Mutating a nanobody against a DUF559 domain-containing protein

Target, a DUF559 domain-containing protein from Caulobacteraceae: MITTRARAMRKAMTEPEVILWTRLRGRAEDRPTFRRQHPFGSIILDFYCPSVRLAIEVDGATHWDDEAQLRDAARDRWLAGQGVHTVRIPASRIYHDLDGVMDEILLQIENSKRGG

Starting binder, a 121-residue nanobody (VHH): QVQLVESGGGLVQAGGSLRLSCAASGFTFSEFSMHWYRQAPGKEREWVAAIEKGGGITHYADSVKGRFTISRDNAKNTVYLQMNSLKPEDTAVYYCNVLVITAGGRLINYWGQGTQVTVSA

Modelled complex:
Amino acid sequence: MITTRARAMRKAMTEPEVILWTRLRGRAEDRPTFRRQHPFGSIILDFYCPSVRLAIEVDGATHWDDEAQLRDAARDRWLAGQGVHTVRIPASRIYHDLDGVMDEILLQIENSKRGG
Amino acid sequence: QVQLVESGGGLVQAGGSLRLSCAASGFTFSEFSMHWYRQAPGKEREWVAAIEKGGGITHYADSVKGRFTISRDNAKNTVYLQMNSLKPEDTAVYYCNVLVITAGGRLINYWGQGTQVTVSA
């Protein structure tokens, strides 16, 4: 039986973020815990893993102006200065290659464990 | 029961335009994001575009950005794909899709039967 009422996710999340969260949420013995919509200073991170200080940001595919790209780079550099590594995932990859996105995230978690 | 019916496909010359429609029923259309996929002969089905339930957030595959526009009309329970500057590489069966997230967090895709788009050189 298919319900027409999908479980509501947090109102600030876009659909690709909701999709990625279905794979990141919960506790897994083979990976650390992620938080969603995590406040960090004056910004909100889409997803954050505190134990390895890894942020995951899902980029909307509808922005292609130069100012948005510069803001993203500055934000990533500011986060790096705070010891936070940012992985940027295009929304389109979540729709067409979610398994590959998960493989990349798991690799980044392992790389961040070496950096502490 | 979820039903998705695509229409608007056809034969068009390269550089031309087509508008696909997908009529939806069997679910509360305004509460769900809608998607277009396509499948060329001998190839795997590929994602083309998405429009979120609010209608203001859209996403596109790189191969169609700037040429295709997805839109929706919640009053008519219909999603559209405006395809401009068509290329022979756009030749495919185009499928409408809705993704349902169950109470347990499982992702379920529902598909229409598809509409053929053929772009001649």

The site spans two helical patches of the target, one around Glu15 and Ile19, the other around Ser92 and Tyr95, together with nearby loops. At the start, binder Ser33 and His35 in CDR1 hydrogen-bond to target Glu15. Binder His35, Trp47, Ala50 and His59 gather around target Tyr95, and binder Leu99 in CDR3 rests on target Ile19. Nanobody numbering is sequential along the chain.

All structures and binding outcomes here are computed, and none comes from an assay. Each candidate mutates the working design, the best binder so far, and is compared with it.

Candidate 1. Predicted affinity after G104S stands level with that of the working design. Binder Gly104 in CDR3 only grazes target Arg25, and serine does the same. The added hydroxyl finds no partner, and the mutation is not kept.

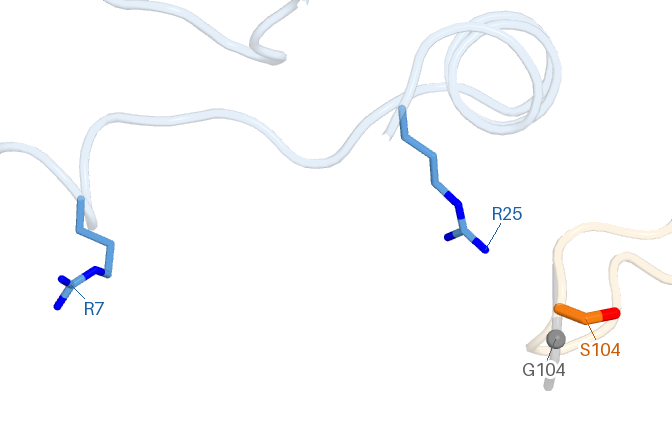
G104S near target Arg7 and Arg25, with the old side chain in gray, the new one in orange and target residues in blue. Here and below, any dashes link polar atoms that lie close in one sampled model; some don't hold up in repeat predictions, and the text doesn't count them.

Candidate 2. In the model, L99R appears to compromise binding severely. Binder Leu99 makes a hydrophobic contact with target Ile19, whereas the arginine variant cannot be placed reliably on the target. The broad, charged guanidinium group may fit poorly against this aliphatic surface. Leucine stays.

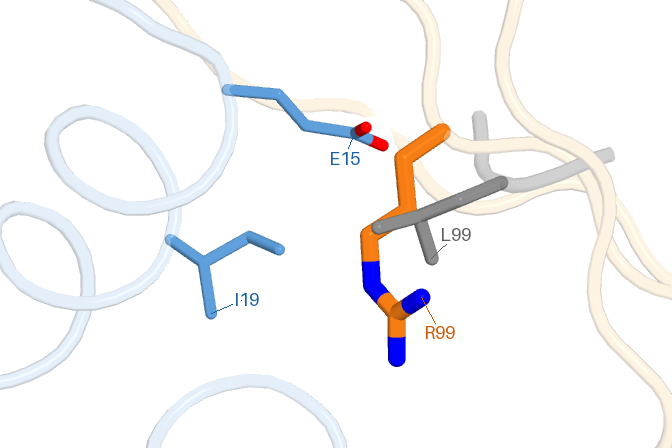
L99R with target Glu15 and Ile19.

Candidate 3. Following H59R, the binder is expected to bind much less tightly. Binder His59 in CDR2 lies against target Pro16 and Tyr95, and with arginine no dependable binding mode emerges. A compact ring probably suits those two cyclic side chains better than a long, charged one does. The mutation is dropped.

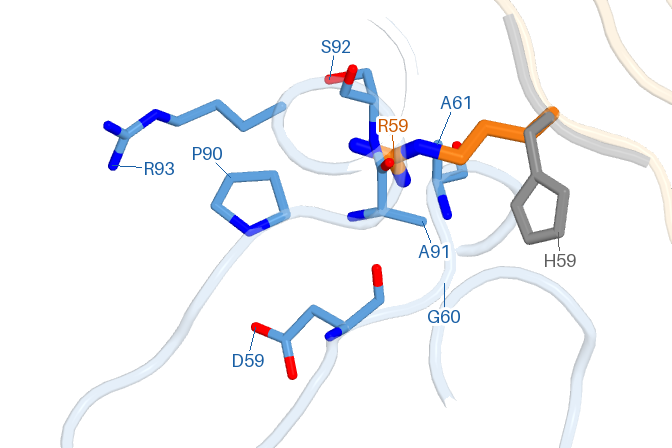
H59R laid onto the earlier design's pose, near target Gly60, Ala91, Ser92 and Arg93.

Candidate 4. According to the prediction, the S33R variant binds far worse than the working design. Binder Ser33 touches target Glu15 and hydrogen-bonds to it. Arginine could in principle form a salt bridge there, yet the complex becomes uncertain, which suggests too little room for so long a side chain. Serine stays.

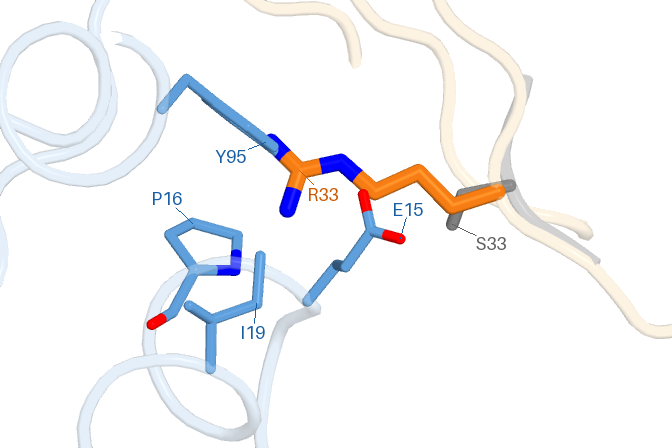
S33R laid onto the earlier design's pose, with target Glu15, Pro16, Ile19 and Tyr95.

Candidate 5. Following I101F and G104Q, computed binding is reduced. Both sit in CDR3, where binder Ile101 brushes target Val18 and binder Gly104 brushes target Arg25. The larger pair yields no trustworthy arrangement, so the contacts cannot show which mutation is responsible. Neither is kept.

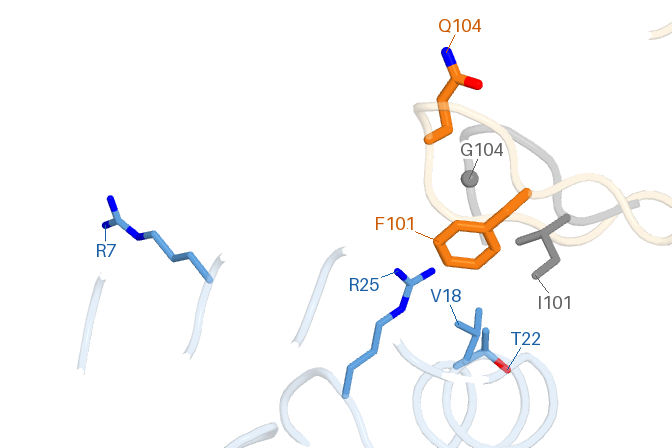
I101F and G104Q with target Arg7, Val18, Thr22 and Arg25.

Candidate 6. Here is what E52Q, H59N, I101L and A103V do together: they sharply lower predicted affinity. In CDR2, binder Glu52 meets target Thr14 and Glu15, hydrogen-bonding to the latter's backbone, while binder His59 contacts target Pro16 and Tyr95. In CDR3, Ile101 makes only a glancing contact and Ala103 no steady one. The variant has no clear placement. Losing the histidine ring may contribute, but the effects cannot be separated, and all four are discarded.

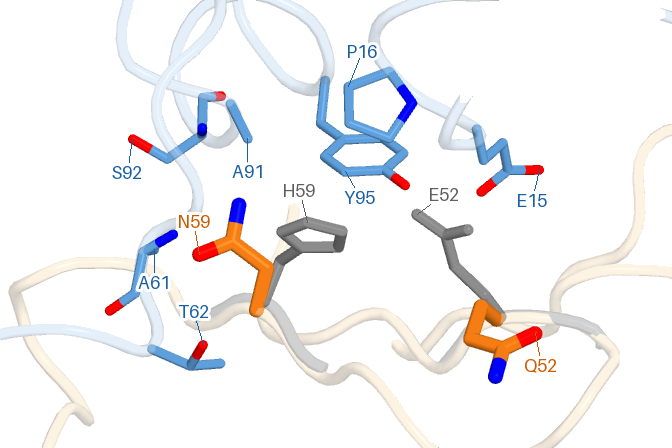
H59N and E52Q laid onto the earlier design's pose, near target Glu15, Pro16 and Tyr95.

Candidate 7. Modelled affinity after I57R and G104S stands about level with that of the working design. Binder Arg57 in CDR2 skims target Thr14, as isoleucine does. Binder residue 104 goes from grazing target Arg25 to forming a backbone hydrogen bond with it, without evident benefit. The working design is unchanged.

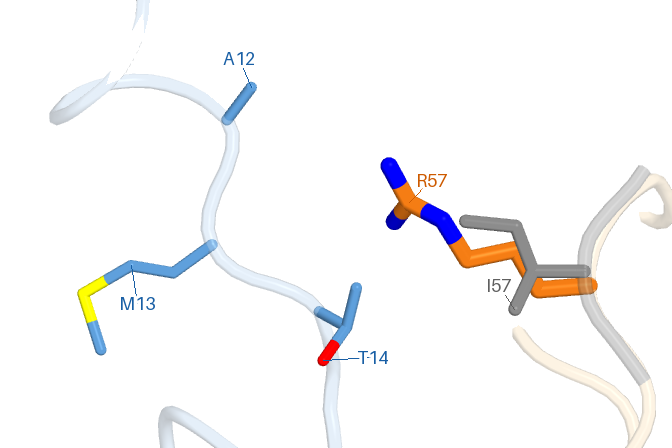
I57R beside target Ala12, Met13 and Thr14.

Candidate 8. In the model, G105F appears to boost binding. Binder Gly105 in CDR3 hardly reaches target Thr22 and Arg25, whereas phenylalanine nestles against target Val18, Trp21 and Arg25. The pose shifts: binder Leu107 gains target Thr22, and binder Glu52 loses its close contacts with target Thr14 and Glu15, including the hydrogen bond. Covering nonpolar surface with an aromatic ring plausibly outweighs those losses. G105F enters the working design.

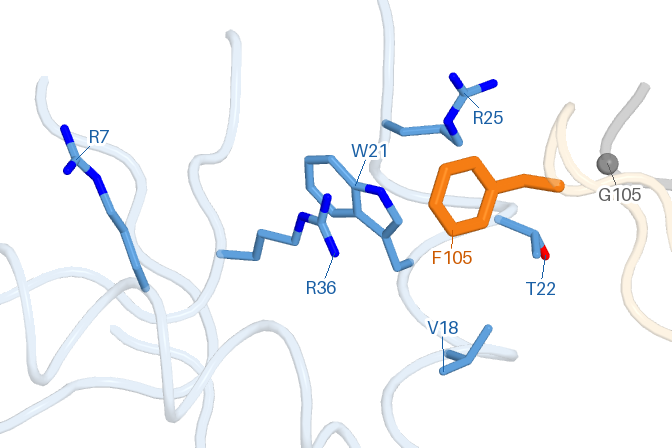
G105F with target Val18, Trp21, Thr22, Arg25 and Arg36.

Candidate 9. Following A50I and L99F, the binder is expected to bind less tightly. Binder Ala50 in CDR2 sits against target Tyr95, and binder Leu99 against target Ile19. Both replacements add bulk at existing contacts, and the variant has no reliable placement. Crowding at either position is a possible cause, and neither mutation is kept.

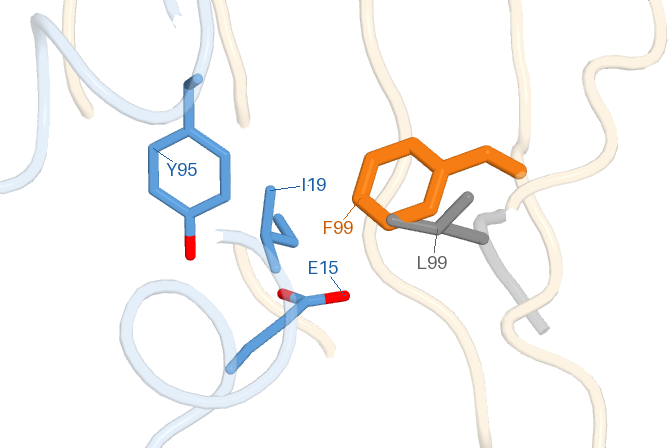
L99F with target Glu15, Ile19 and Tyr95.

Candidate 10. According to the prediction, the variant with E52S and L99K binds far better than the working design. Binder Glu52, by now only skirting target Thr14, Glu15, Pro16 and Tyr95, becomes a serine with no steady contact. Binder Lys99 keeps the contact with target Ile19, and the pose shifts, moving binder Leu107 from target Thr22 to Ile19. Removing an acid and adding a base near target Glu15 may improve the electrostatics, and lysine's slim chain may fit where arginine's broad tip does not. Neither mutation is tested alone, and both are carried forward.

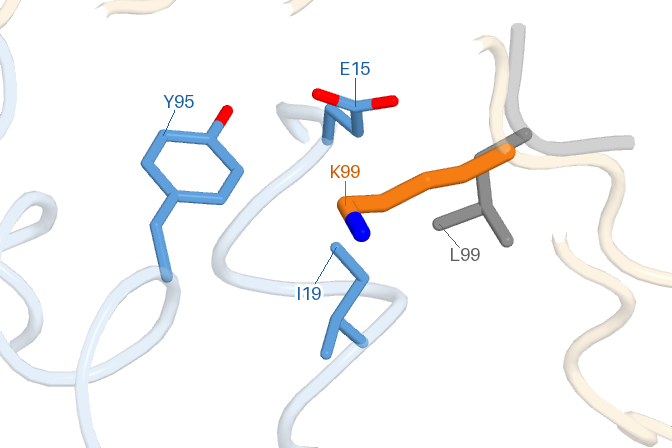
L99K with target Glu15, Ile19 and Tyr95.

Candidate 11. Following K99G and F105Y, computed binding is greatly reduced. Glycine removes the binder side chain that covers target Ile19, while tyrosine adds a hydroxyl to the ring lying against target Val18, Trp21 and Arg25. The model cannot settle on a complex, and either change could be responsible. Lys99 and Phe105 stay.

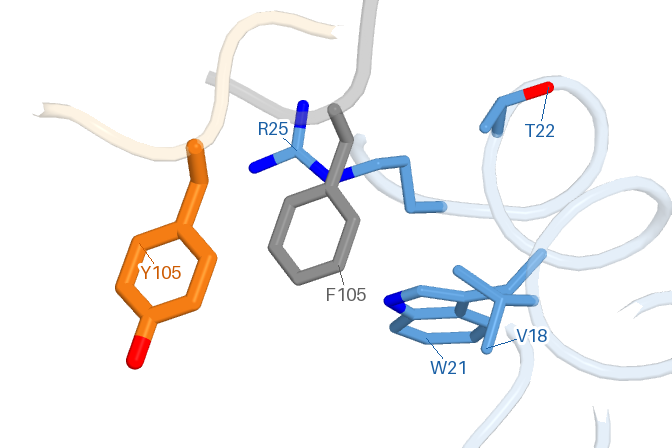
F105Y laid onto the earlier design's pose, with target Val18, Trp21, Thr22 and Arg25.

Candidate 12. Here is what H35N, G104I, F105Q and L107M do together: they lower predicted affinity by a wide margin. In the working design, binder His35 links target Glu15 and Tyr95, and binder Gly104 has a backbone hydrogen bond to target Arg25. Binder Phe105 covers the patch around target Trp21, and binder Leu107 meets target Ile19. The variant's position is unresolved. Trading two rings for polar amides may be costly, though no single mutation can be blamed. None is kept.

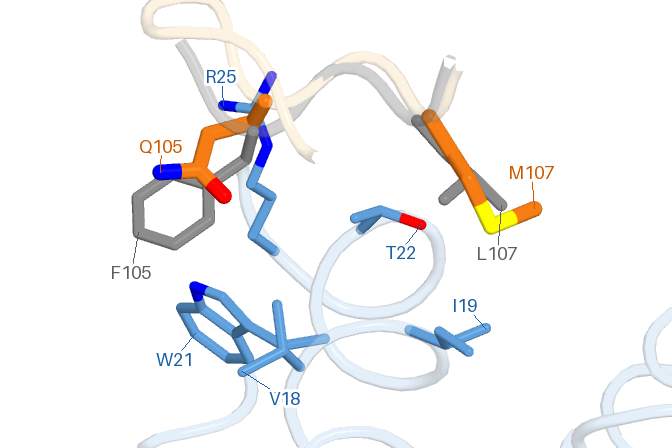
F105Q and L107M with target Val18, Ile19, Trp21, Thr22 and Arg25.

Candidate 13. Predicted affinity after A103R stands about level with that of the working design. Neither alanine nor arginine at this CDR3 position makes a lasting target contact, which probably explains the tolerance. Binder Leu107 loses its contact with target Ile19 at no clear cost. Alanine stays.

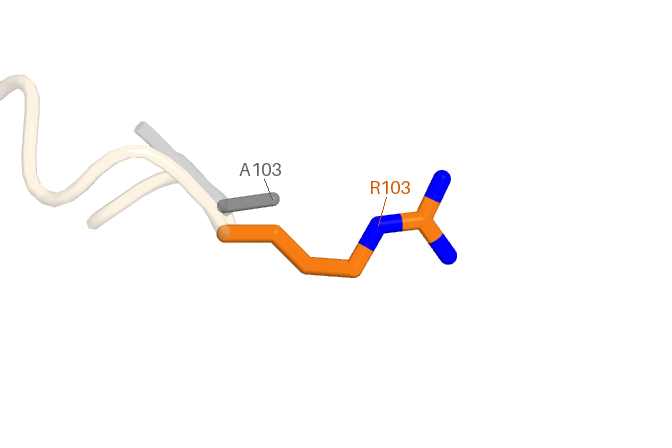
A103R, with no target residue close enough to be drawn.

Candidate 14. In the model, S33L appears to compromise binding. Binder Leu33 touches target Glu15, and binder Lys99 now does too, but the serine's hydrogen bond is gone. Nonpolar contact seems a poor substitute for a donor beside this carboxylate. The mutation is dropped.

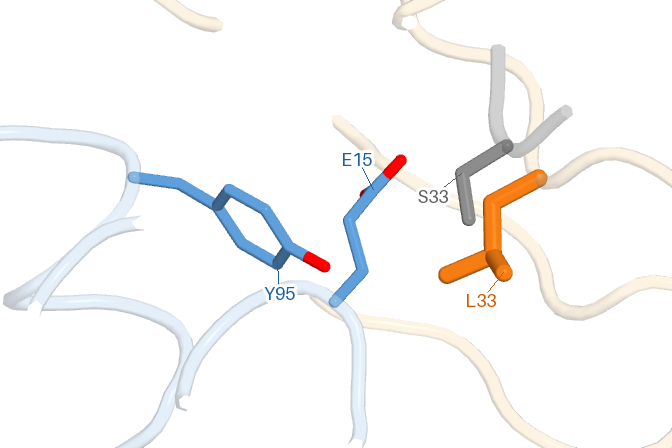
S33L with target Glu15 and Tyr95.

Candidate 15. Following S33E, H59I, I101F and L107G, the binder is expected to bind far less tightly. Binder Ser33, the donor to target Glu15, becomes an acid that could repel it. Binder His59, now against target Gly60, Ala91 and Tyr95, loses its ring. Binder Ile101, now resting on target Val18, grows, and binder Leu107 gives up the side chain that reaches target Ile19. No credible complex emerges to distinguish these effects, and the set is discarded.

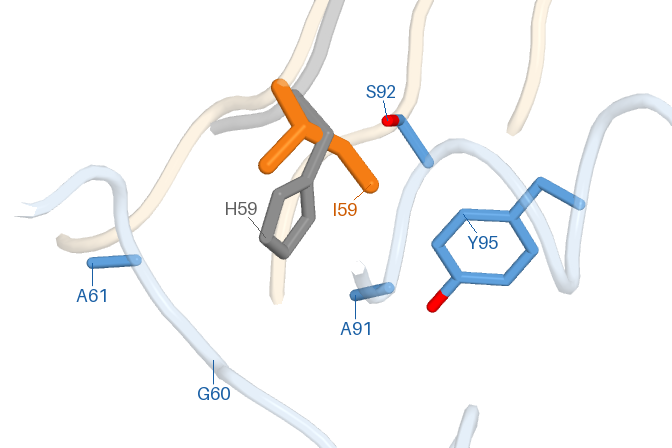
H59I laid onto the earlier design's pose, with target Gly60, Ala91, Ser92 and Tyr95.

Candidate 16. According to the prediction, the I57V variant binds much like the working design. Binder residue 57 has no steady target contact before or after losing a methyl group. The contact between binder Leu107 and target Ile19 again disappears without a clear penalty. Isoleucine stays.

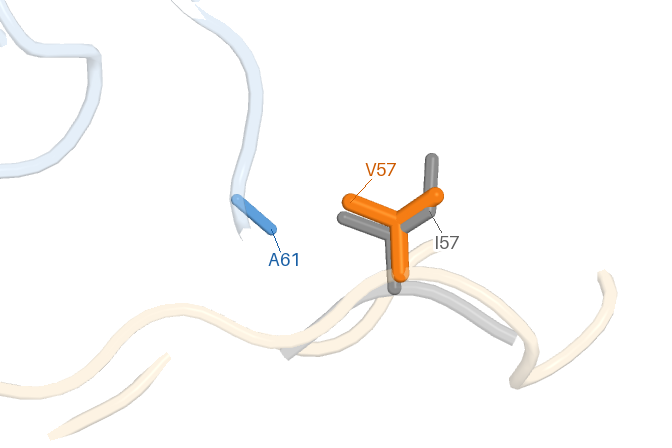
I57V near target Ala61.

Candidate 17. Following S33L, H59Y, G104S and F105N, computed binding is greatly reduced. Binder Leu33 touches target Glu15 without hydrogen-bonding to it, and binder Tyr59 keeps target Gly60 but loses Ala91 and Tyr95. Binder Ser104 loses the backbone bond to target Arg25, while binder Asn105 retains Arg25 but leaves target Val18 and Trp21. A new hydrogen bond from binder framework Tyr37 to the backbone of target Tyr95 apparently cannot compensate. S33L is unfavorable alone, and the other losses probably add to it. None is kept.

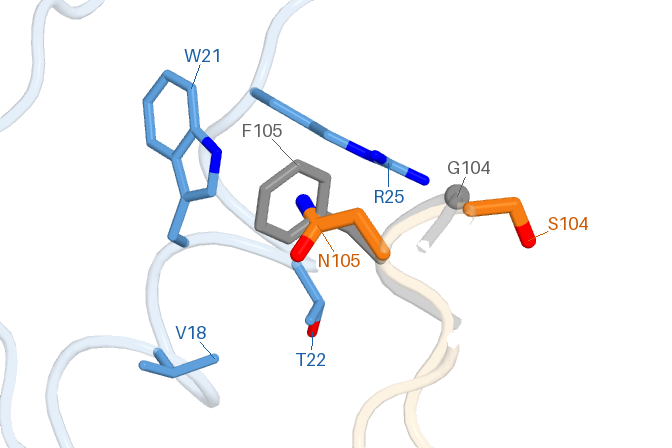
F105N and G104S with target Val18, Trp21, Thr22 and Arg25.

Candidate 18. Here is what F32L, S33N, I101W and G104D do together: they raise predicted affinity. Binder residue 32 in CDR1 has no steady target contact either way. Binder Asn33 preserves the hydrogen bond to target Glu15 and also lies against it, and binder Trp101 spans target Glu15 and Val18, where isoleucine meets only Val18. Binder Asp104 keeps the backbone bond to target Arg25. Binder His35 and Lys99 also close in on target Glu15, while binder Phe105 trades side-on contact with target Arg25 for Met13. Enclosing Glu15 more fully while keeping its donors may explain the gain, though no mutation is isolated. All four are carried forward.

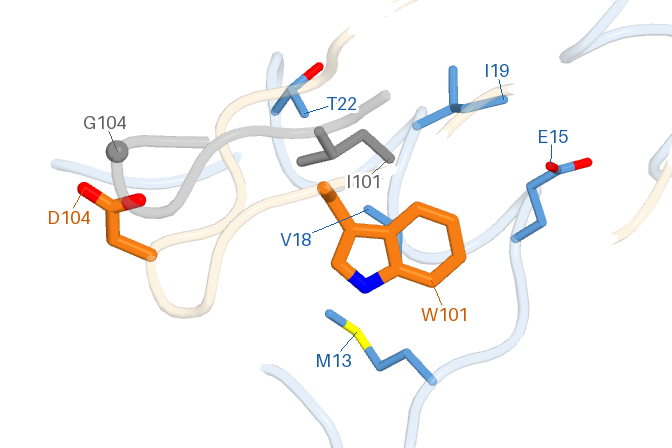
I101W and G104D with target Met13, Glu15, Val18, Ile19 and Thr22.

The best design overall is candidate 18, which carries F32L, S33N, E52S, L99K, I101W, G104D and G105F. It is predicted to bind far better than the start, and its interface is modelled with confidence.

Final binder: QVQLVESGGGLVQAGGSLRLSCAASGFTFSELNMHWYRQAPGKEREWVAAISKGGGITHYADSVKGRFTISRDNAKNTVYLQMNSLKPEDTAVYYCNVKVWTADFRLINYWGQGTQVTVSA

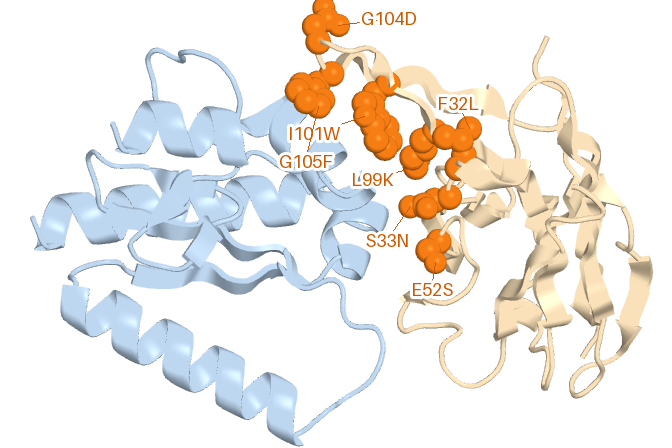
The whole final complex, with the target in pale blue, the binder in pale orange and the side chains that differ from the start as orange spheres.

What the predictions favor against this target begins with hydrogen-bond donors for target Glu15: a small polar side chain at binder position 33, serine or asparagine, alongside His35. Leucine and arginine at 33 each lower predicted affinity. Binder Lys99 and Trp101 complete the enclosure of Glu15 and reach target Ile19 and Val18 respectively. Position 99 appears to suit an aliphatic chain such as that of leucine or lysine, and arginine is best avoided there. Lys99 earns its place together with Ser52, and Trp101 within a set of four, so their individual value remains uncertain.

The clearest single gain is phenylalanine at binder position 105, which in the final model lies against target Met13, Val18, Trp21 and Arg36. Binder residues 104 and 105 also make backbone hydrogen bonds with target Arg25. Around target Tyr95, the predictions favor keeping binder His35, Trp47, Ala50 and His59, although Trp47 is never varied. Every candidate that replaces His59 or Phe105 fares much worse, but among those only H59R is tested alone. Binder positions 57 and 103 tolerate the changes tried and offer no predicted gain.